A minibinder for a DUF4440 domain-containing protein

A tyrosine on a target strand lies at the centre of this binding site, among small polar residues and near a helix bearing a histidine and an aspartate. The target is a DUF4440 domain-containing protein from Micrococcales, and the binder was a 91-residue miniprotein. Every structure and effect described here came from computational prediction, and none was measured.

Target sequence: MTAITDDLPAQLIHQEHEGWDAVCRGDGGTFYHHAMTPDGVLIVEDGIIERDAAIAALEGQTWDSYTMSEHRIVRLGERAAVLVYRVIAHRASQVLERRMATTYTYVEGRWRVAAHQQTRIR

Starting binder sequence: MEIIEKVKIKTENFEYEQTISKDRIVLKFIDKNGNYASLIYEKKKSKLEDFEKNLKFFFKFLEEIGYLEDLLKVFGLTAEELEEKLKKLFQ

Modelled complex:
């Protein structure tokens, strides 16, 4: 039987851009309602956003385009890893450029986001 | 959504997909290293000028990661020619 981590980088990169695609469509709140752990958090410059507040904020967001690059995987064990990457996203006249760290844990048959941190690129 | 054109290009090093419908253009690119670019243009949501800017950004990213010329070679077009072709599909 194939282990759940046989192609871990590909699985996590795939799930991360599925989330970004959902945000671009305006479906980010629905996506992360299912894809975050019950105690999941976003960590941004202004502070820590708890799961339900994060989901509500994502319901109000869209992006027109984004790129993901410079991926790295930090393995924490068989059921946990951190995906690190660079994103550039555009929305009308706004540009967002960040280093992202998304901590995934495998729970109840799927990878779920336990924490997502955004760091400004100077 | 009624699809007018769908092009999928898969090489050893990257995949590119464009999906064009009556009111939407979706471009997606992924390479073997996991570099990913996505662009969605919706007529109800965005101006054509915003599409033009985002398309230049999309092509600039592909150039920076080293695949723009390979993609254009498959189309047999310059970047400007591909941009104009995509813009005409909404006119």
């Amino acid at each position: 039987m194939t282990a759940i981590t046989d192609d871990l980088p590909a699985q996590l990169i795939h799930q991360e851009h599925e989330g970004w695609d959902a945000v671009c469509r305006g479906d980010g709140g629905t996506f992360y309602h299912h894809a975050m752990t019950p105690d999941g958090v976003l960590i941004v410059e202004d502070g820590i956003i708890e799961r339900d507040a994060a989901i509500a904020a994502l319901e109000g967001q869209t992006w027109d385009s984004y790129t993901m690059s410079e991926h790295r995987i930090v393995r924490l064990g068989e059921r946990a890893a951190v995906l690190v990457y660079r994103v550039i996203a555009h929305r009308a006249s706004q540009v967002l450029e960040r280093r992202m760290a998304t901590t995934y844990t495998y729970v109840e048959g799927r990878w779920r986001v336990a924490a997502h941190q955004q760091t400004r690129i100077r | 959504m009624e699809i007018i054109e769908k092009v999928k290009i898969k090489t050893e090093n990257f995949e590119y997909e464009q999906t064009i419908s009556k009111d939407r253009i979706v471009l997606k690119f992924i390479d073997k290293n996991g570099n990913y670019a996505s662009l969605i243009y919706e007529k109800k949501k965005s101006k054509l000028e915003d599409f033009e800017k985002n398309l230049k950004f999309f092509f600039k990213f592909l150039e920076e990661i080293g695949y723009l010329e390979d993609l254009l070679k498959v189309f047999g077009l310059t970047a400007e020619e591909l941009e104009e072709k995509l813009k005409k599909l909404f006119q």

At the start, Tyr36, Ser38 and Ile40 on the binder's fourth strand made backbone hydrogen bonds with target Met68, Tyr66 and Asp64, respectively. Target Asp21 formed a salt bridge with binder Lys28 and a hydrogen bond with binder Tyr36. From the binder's first helix, Phe57 rested against target His90, and Phe61 against target Thr67 and Ser69. Each variant was made by editing the best design so far and was compared with it.

N35E/L39R made the modelled interaction much weaker. On the binder's fourth strand, Asn35 had lain against target Ser69 and Leu39 against target Ser65. With both charged, the binder could not be placed reliably. Charge may be costly beside these small neutral residues, though either edit could have been responsible.

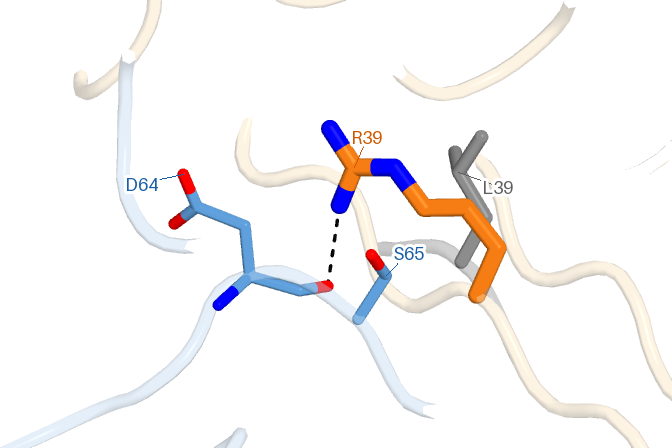
L39R beside target Asp64 and Ser65, with the old side chain in gray, the new one in orange and target residues in blue. In every panel, a dashed line is a polar contact in that particular model; the description keeps to bonds found in a majority of the models.

With F61Y, the modelled interaction weakened. The binder's ring kept its contact with target Thr67 but lost Ser69. Elsewhere, binder Tyr36 gained packing against target Met68 and lost its hydrogen bond to Asp21, suggesting that the added hydroxyl shifted the wider fit.

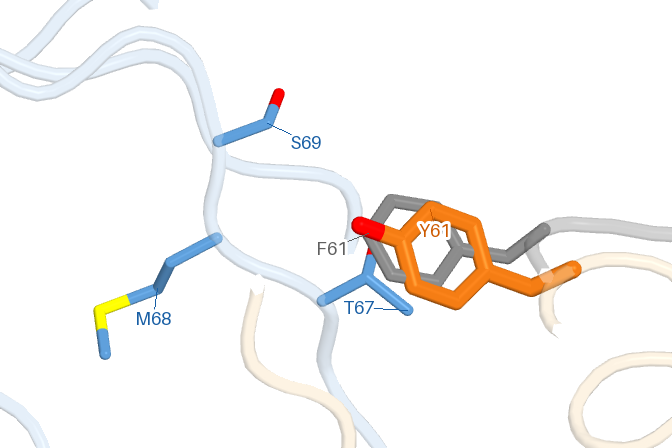
F61Y with target Thr67, Met68 and Ser69.

K28L/G34I sharply weakened the modelled interaction, leaving no dependable complex. Leucine cannot form the salt bridge to target Asp21, and isoleucine added bulk where binder Gly34 had grazed target Ile13, Met68 and His71. The two effects could not be separated.

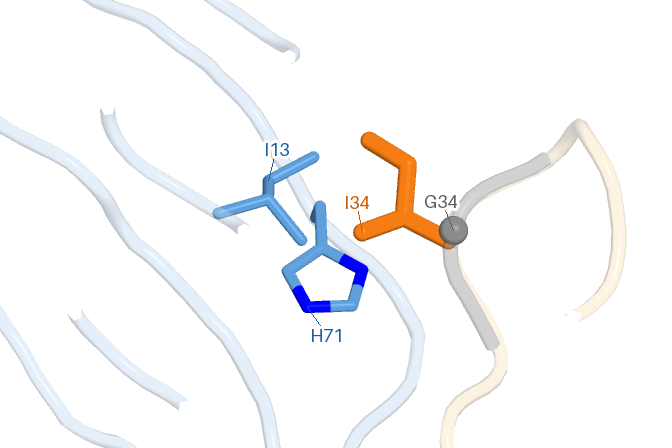
G34I laid onto the earlier design's pose, near target Ile13 and His71.

N33L left the modelled interaction about the same and was not kept. This binder loop residue only brushed target His71 as either asparagine or leucine, so the hydrophobic side chain apparently found little to cover.

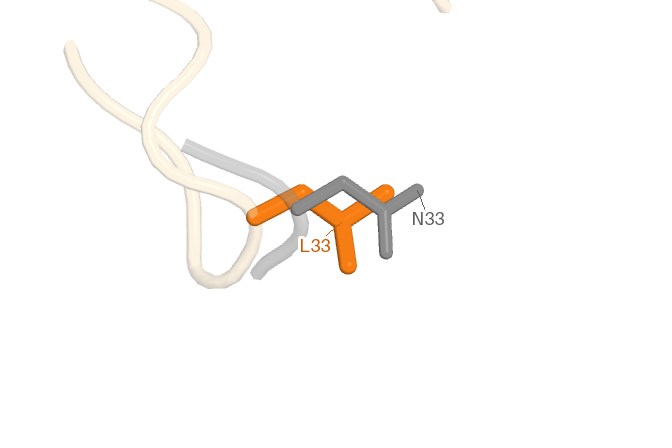
N33L, with no target residue close enough to be drawn.

I40N strengthened the modelled interaction, and this variant became the best design so far. The backbone hydrogen bond to target Asp64 was present before and after, so the contacts did not explain the gain. A polar amide may suit the surroundings of an aspartate better than a hydrocarbon does.

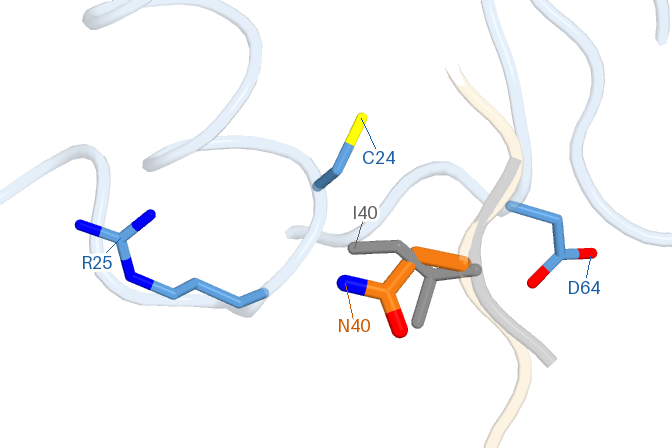
I40N with target Cys24, Arg25 and Asp64.

N33E/D50L made the modelled interaction stronger, and both edits were carried forward. In the binder's loop, Glu33 lightly touched target Ile13 as well as His71. On its first helix, Leu50 lay against target Ala92, as the aspartate had. Leucine is a more natural partner for an alanine methyl group, but neither edit was tested alone.

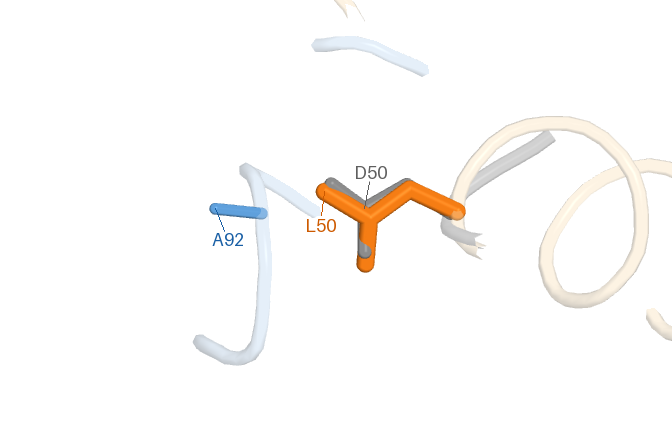
D50L beside target Ala92.

After A37M/L39K, the modelled interaction was far weaker. Binder Ala37 had just reached target Tyr66 and Thr67, and Leu39 had covered target Ser65; the variant had no trustworthy placement. Methionine may have crowded the paired strands. This was also the second loss involving a positive charge at binder position 39, though each came with another edit.

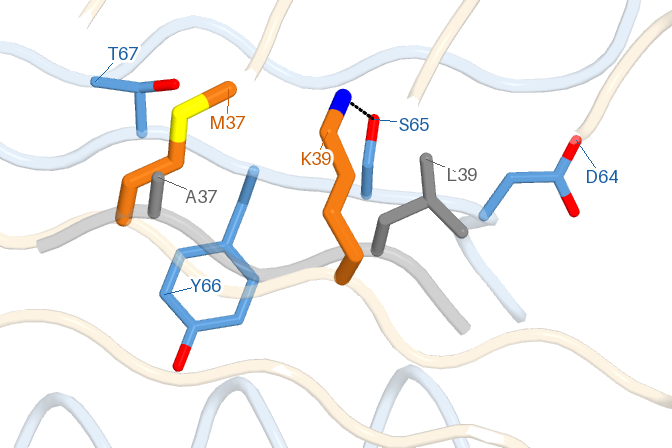
A37M/L39K along target Asp64, Ser65, Tyr66 and Thr67.

S38I greatly weakened the modelled interaction. Binder Ser38 had sat in the middle of the strand pairing, bonded to the backbone of target Tyr66 and packed against that residue. No reliable arrangement emerged with isoleucine, whose branched side chain was probably too large for the space.

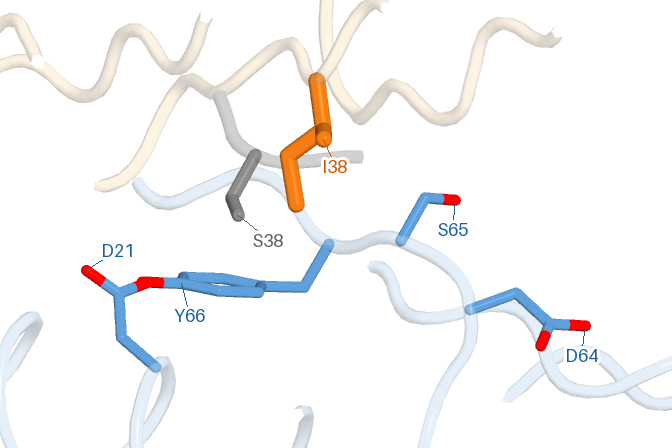
S38I laid onto the earlier design's pose, with target Asp21, Asp64, Ser65 and Tyr66.

E33D/F61Y gave a much weaker modelled interaction. Binder Asp33 kept the faint contacts with target Ile13 and His71. Binder Tyr61 stayed against target Thr67 and gained a hydrogen bond to the Met68 backbone, but again lost Ser69. The earlier F61Y result made the tyrosine a likely contributor despite its new bond, although the shorter acid may have added to the loss.

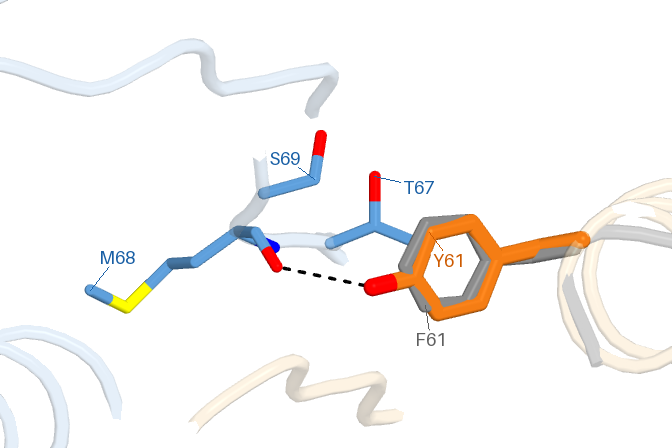
F61Y next to target Thr67, Met68 and Ser69.

With I30K, the modelled interaction became far weaker, and the binder's position was uncertain. Ile30, on the binder's third strand, had made only glancing contact with target His17. Lysine may have brought charge into a sheltered spot or disturbed the binder's own packing; the light contact alone did not account for so large a loss.

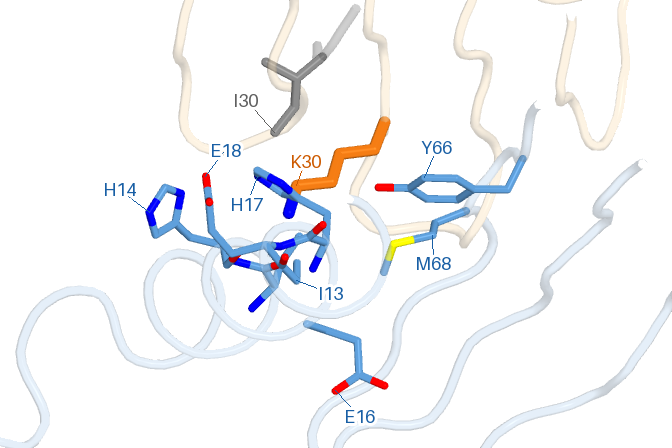
I30K laid onto the earlier design's pose, near target residues including Ile13, His17, Tyr66 and Met68.

G34Q weakened the modelled interaction severely. Binder Gly34, on the fourth strand, had skimmed target Ile13, Met68 and His71, and the glutamine variant yielded no convincing complex. A polar amide may have been poorly accommodated near the target's isoleucine and methionine.

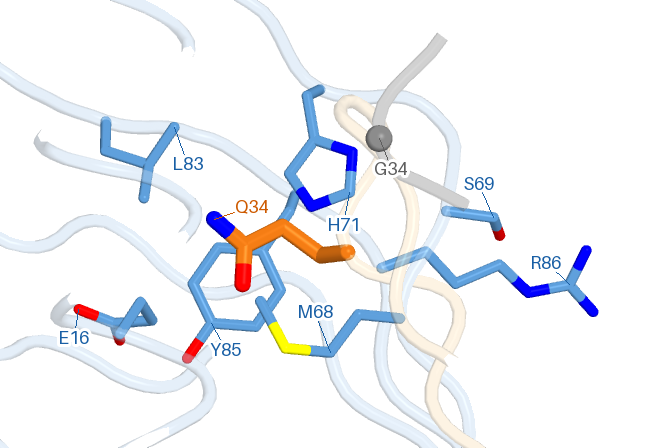
G34Q laid onto the earlier design's pose, near target residues including Met68, Ser69 and His71.

G34L made no appreciable difference to the modelled interaction and was not carried forward. Leucine traded the glycine's light contacts for packing against target Ala10 and Ile13. Glycine was therefore not essential, and size alone could not explain the glutamine result. The new hydrophobic contact may have offset the cost of fitting in a side chain.

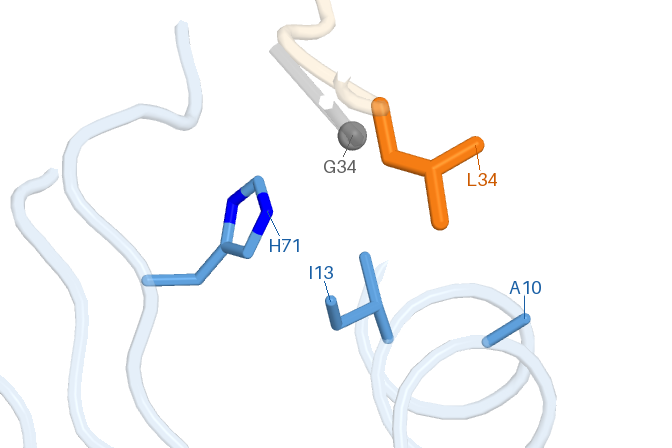
G34L with target Ala10, Ile13 and His71.

Y41M produced a stronger modelled interaction and joined the best design so far. Both side chains, on the binder's fourth strand, lay against target Asp64, while binder Asn54 lost its packing against target His90. These contacts offered no clear reason for the gain, though flexible methionine may have fitted more easily than a rigid ring.

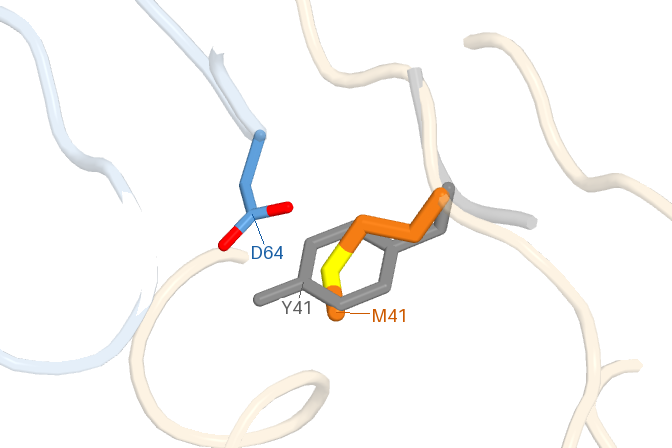
Y41M beside target Asp64.

Y36F/F57I weakened the modelled interaction. Binder Phe36 retained target His17, Tyr66 and the backbone bond to Met68, but without the hydroxyl it lost both packing and hydrogen bonding to Asp21. Binder Phe57 had by now spanned target Tyr66, Thr67, Ile88 and His90, whereas isoleucine reached only His90. Either loss could have mattered.

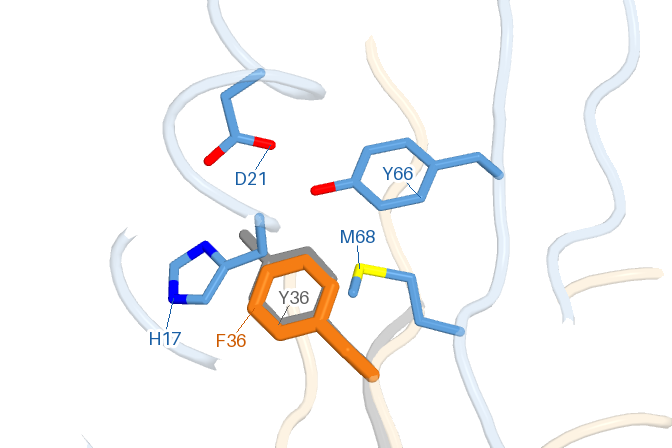
Y36F among target His17, Asp21, Tyr66 and Met68.

K28Y/F61R left the modelled interaction much weaker, with no dependable binding geometry. Tyrosine removed the charge that had paired with target Asp21, and arginine put a charge where a ring had covered target Thr67 and Ser69. Both were plausible causes.

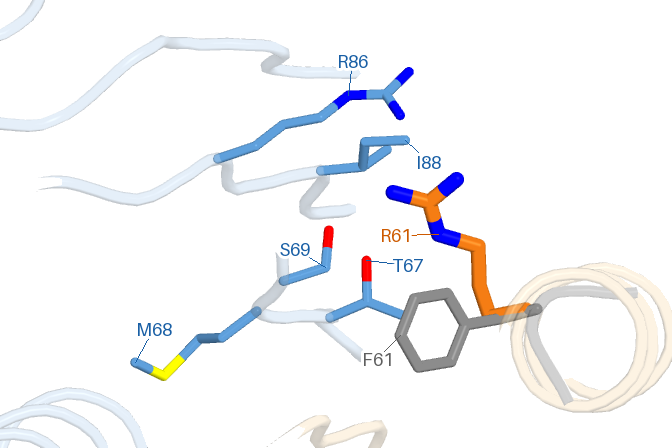
F61R laid onto the earlier design's pose, with target Thr67, Met68, Ser69, Arg86 and Ile88.

N54S/F61D caused a large drop in the strength of the modelled interaction. On the binder's first helix, Asn54 had hydrogen bonded to target Ser65, and Phe61 had covered target Thr67 and Ser69. The variant could not be positioned with confidence. Serine may have been too short for the bond, and aspartate offered little of the ring's nonpolar surface.

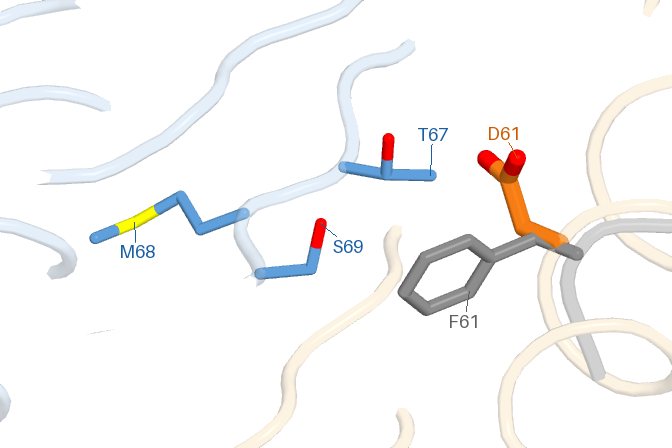
F61D laid onto the earlier design's pose, with target Thr67, Met68 and Ser69.

With K28R, the modelled interaction held steady, and lysine was retained. Arginine made the same salt bridge from the binder's third strand to target Asp21, suggesting that the positive charge mattered more than the shape of the group carrying it.

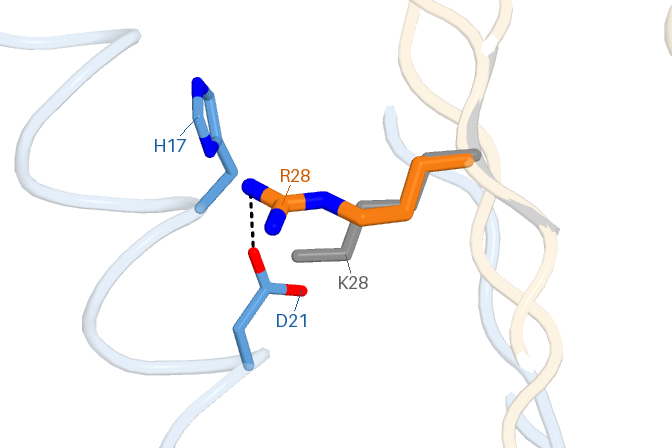
K28R with target His17 and Asp21.

E83K left the modelled interaction essentially unchanged and was not adopted. Neither residue, on the binder's third helix, made a persistent contact with the target, which probably explains why reversing the charge mattered so little.

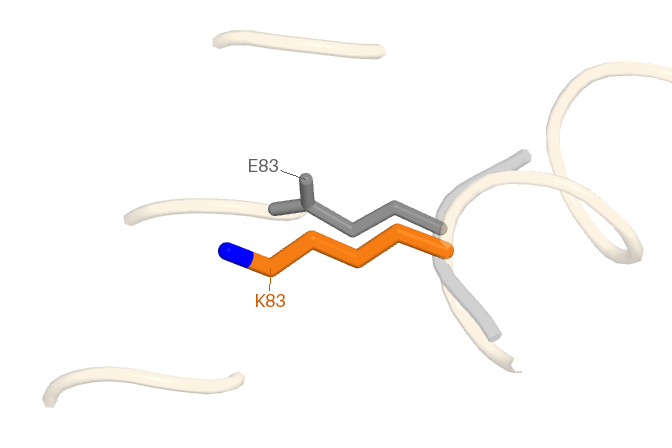
E83K, with no target residue near enough to be shown.

N54T made the modelled interaction weaker. The hydrogen bond to target Ser65 gave way to faint contacts with Asp64 and Ser65, and binder Leu39 also lost its packing against that serine. The shorter, branched threonine apparently could not reach as asparagine had.

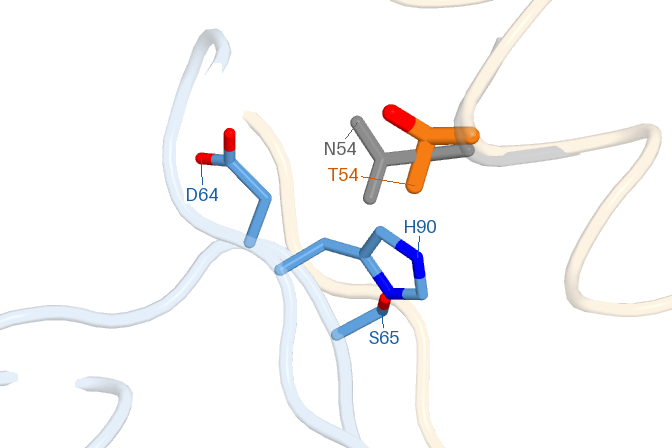
N54T with target Asp64, Ser65 and His90.

The best design overall carried N33E/I40N/Y41M/D50L. Its interface was confidently predicted, and its modelled interaction was much stronger than that of the starting binder.

Final binder sequence: MEIIEKVKIKTENFEYEQTISKDRIVLKFIDKEGNYASLNMEKKKSKLELFEKNLKFFFKFLEEIGYLEDLLKVFGLTAEELEEKLKKLFQ

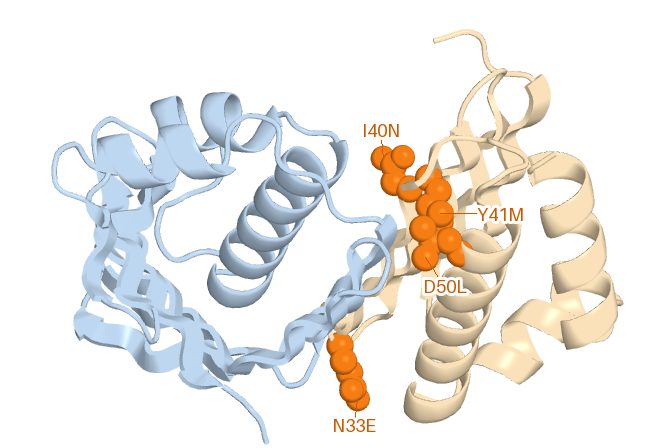
The final complex, with the target in pale blue, the binder in pale orange and side chains that differ from the start as orange spheres.

The predictions favored a binder that pairs a strand with target Asp64, Tyr66 and Met68 through backbone hydrogen bonds. Along that binder strand, they favored a small serine at 38, asparagine over isoleucine at 40 and methionine over tyrosine at 41. Target Asp21 was served by a positive residue at binder position 28, either lysine or arginine, and by the hydroxyl of binder Tyr36. On the binder's first helix, the preferred set was Asn54 bonding to target Ser65, Phe57 spanning target Tyr66, Thr67, Ile88 and His90, Phe61 covering target Thr67 and Ser69, and Leu50 against target Ala92. Support for binder Glu33, Tyr36, Leu39, Leu50 and Phe57 came from paired edits and is less certain.

The predictions argued against isoleucine at binder position 38, lysine at 30, glutamine at 34, threonine at 54 and even an added hydroxyl at 61. Variants that removed the charge at 28, or introduced one at 39 or 61, also had much weaker modelled interactions, always alongside a second edit. The predicted gains came from the margins of the interface, with the central strand pairing, the salt bridge and the two phenylalanines left in place.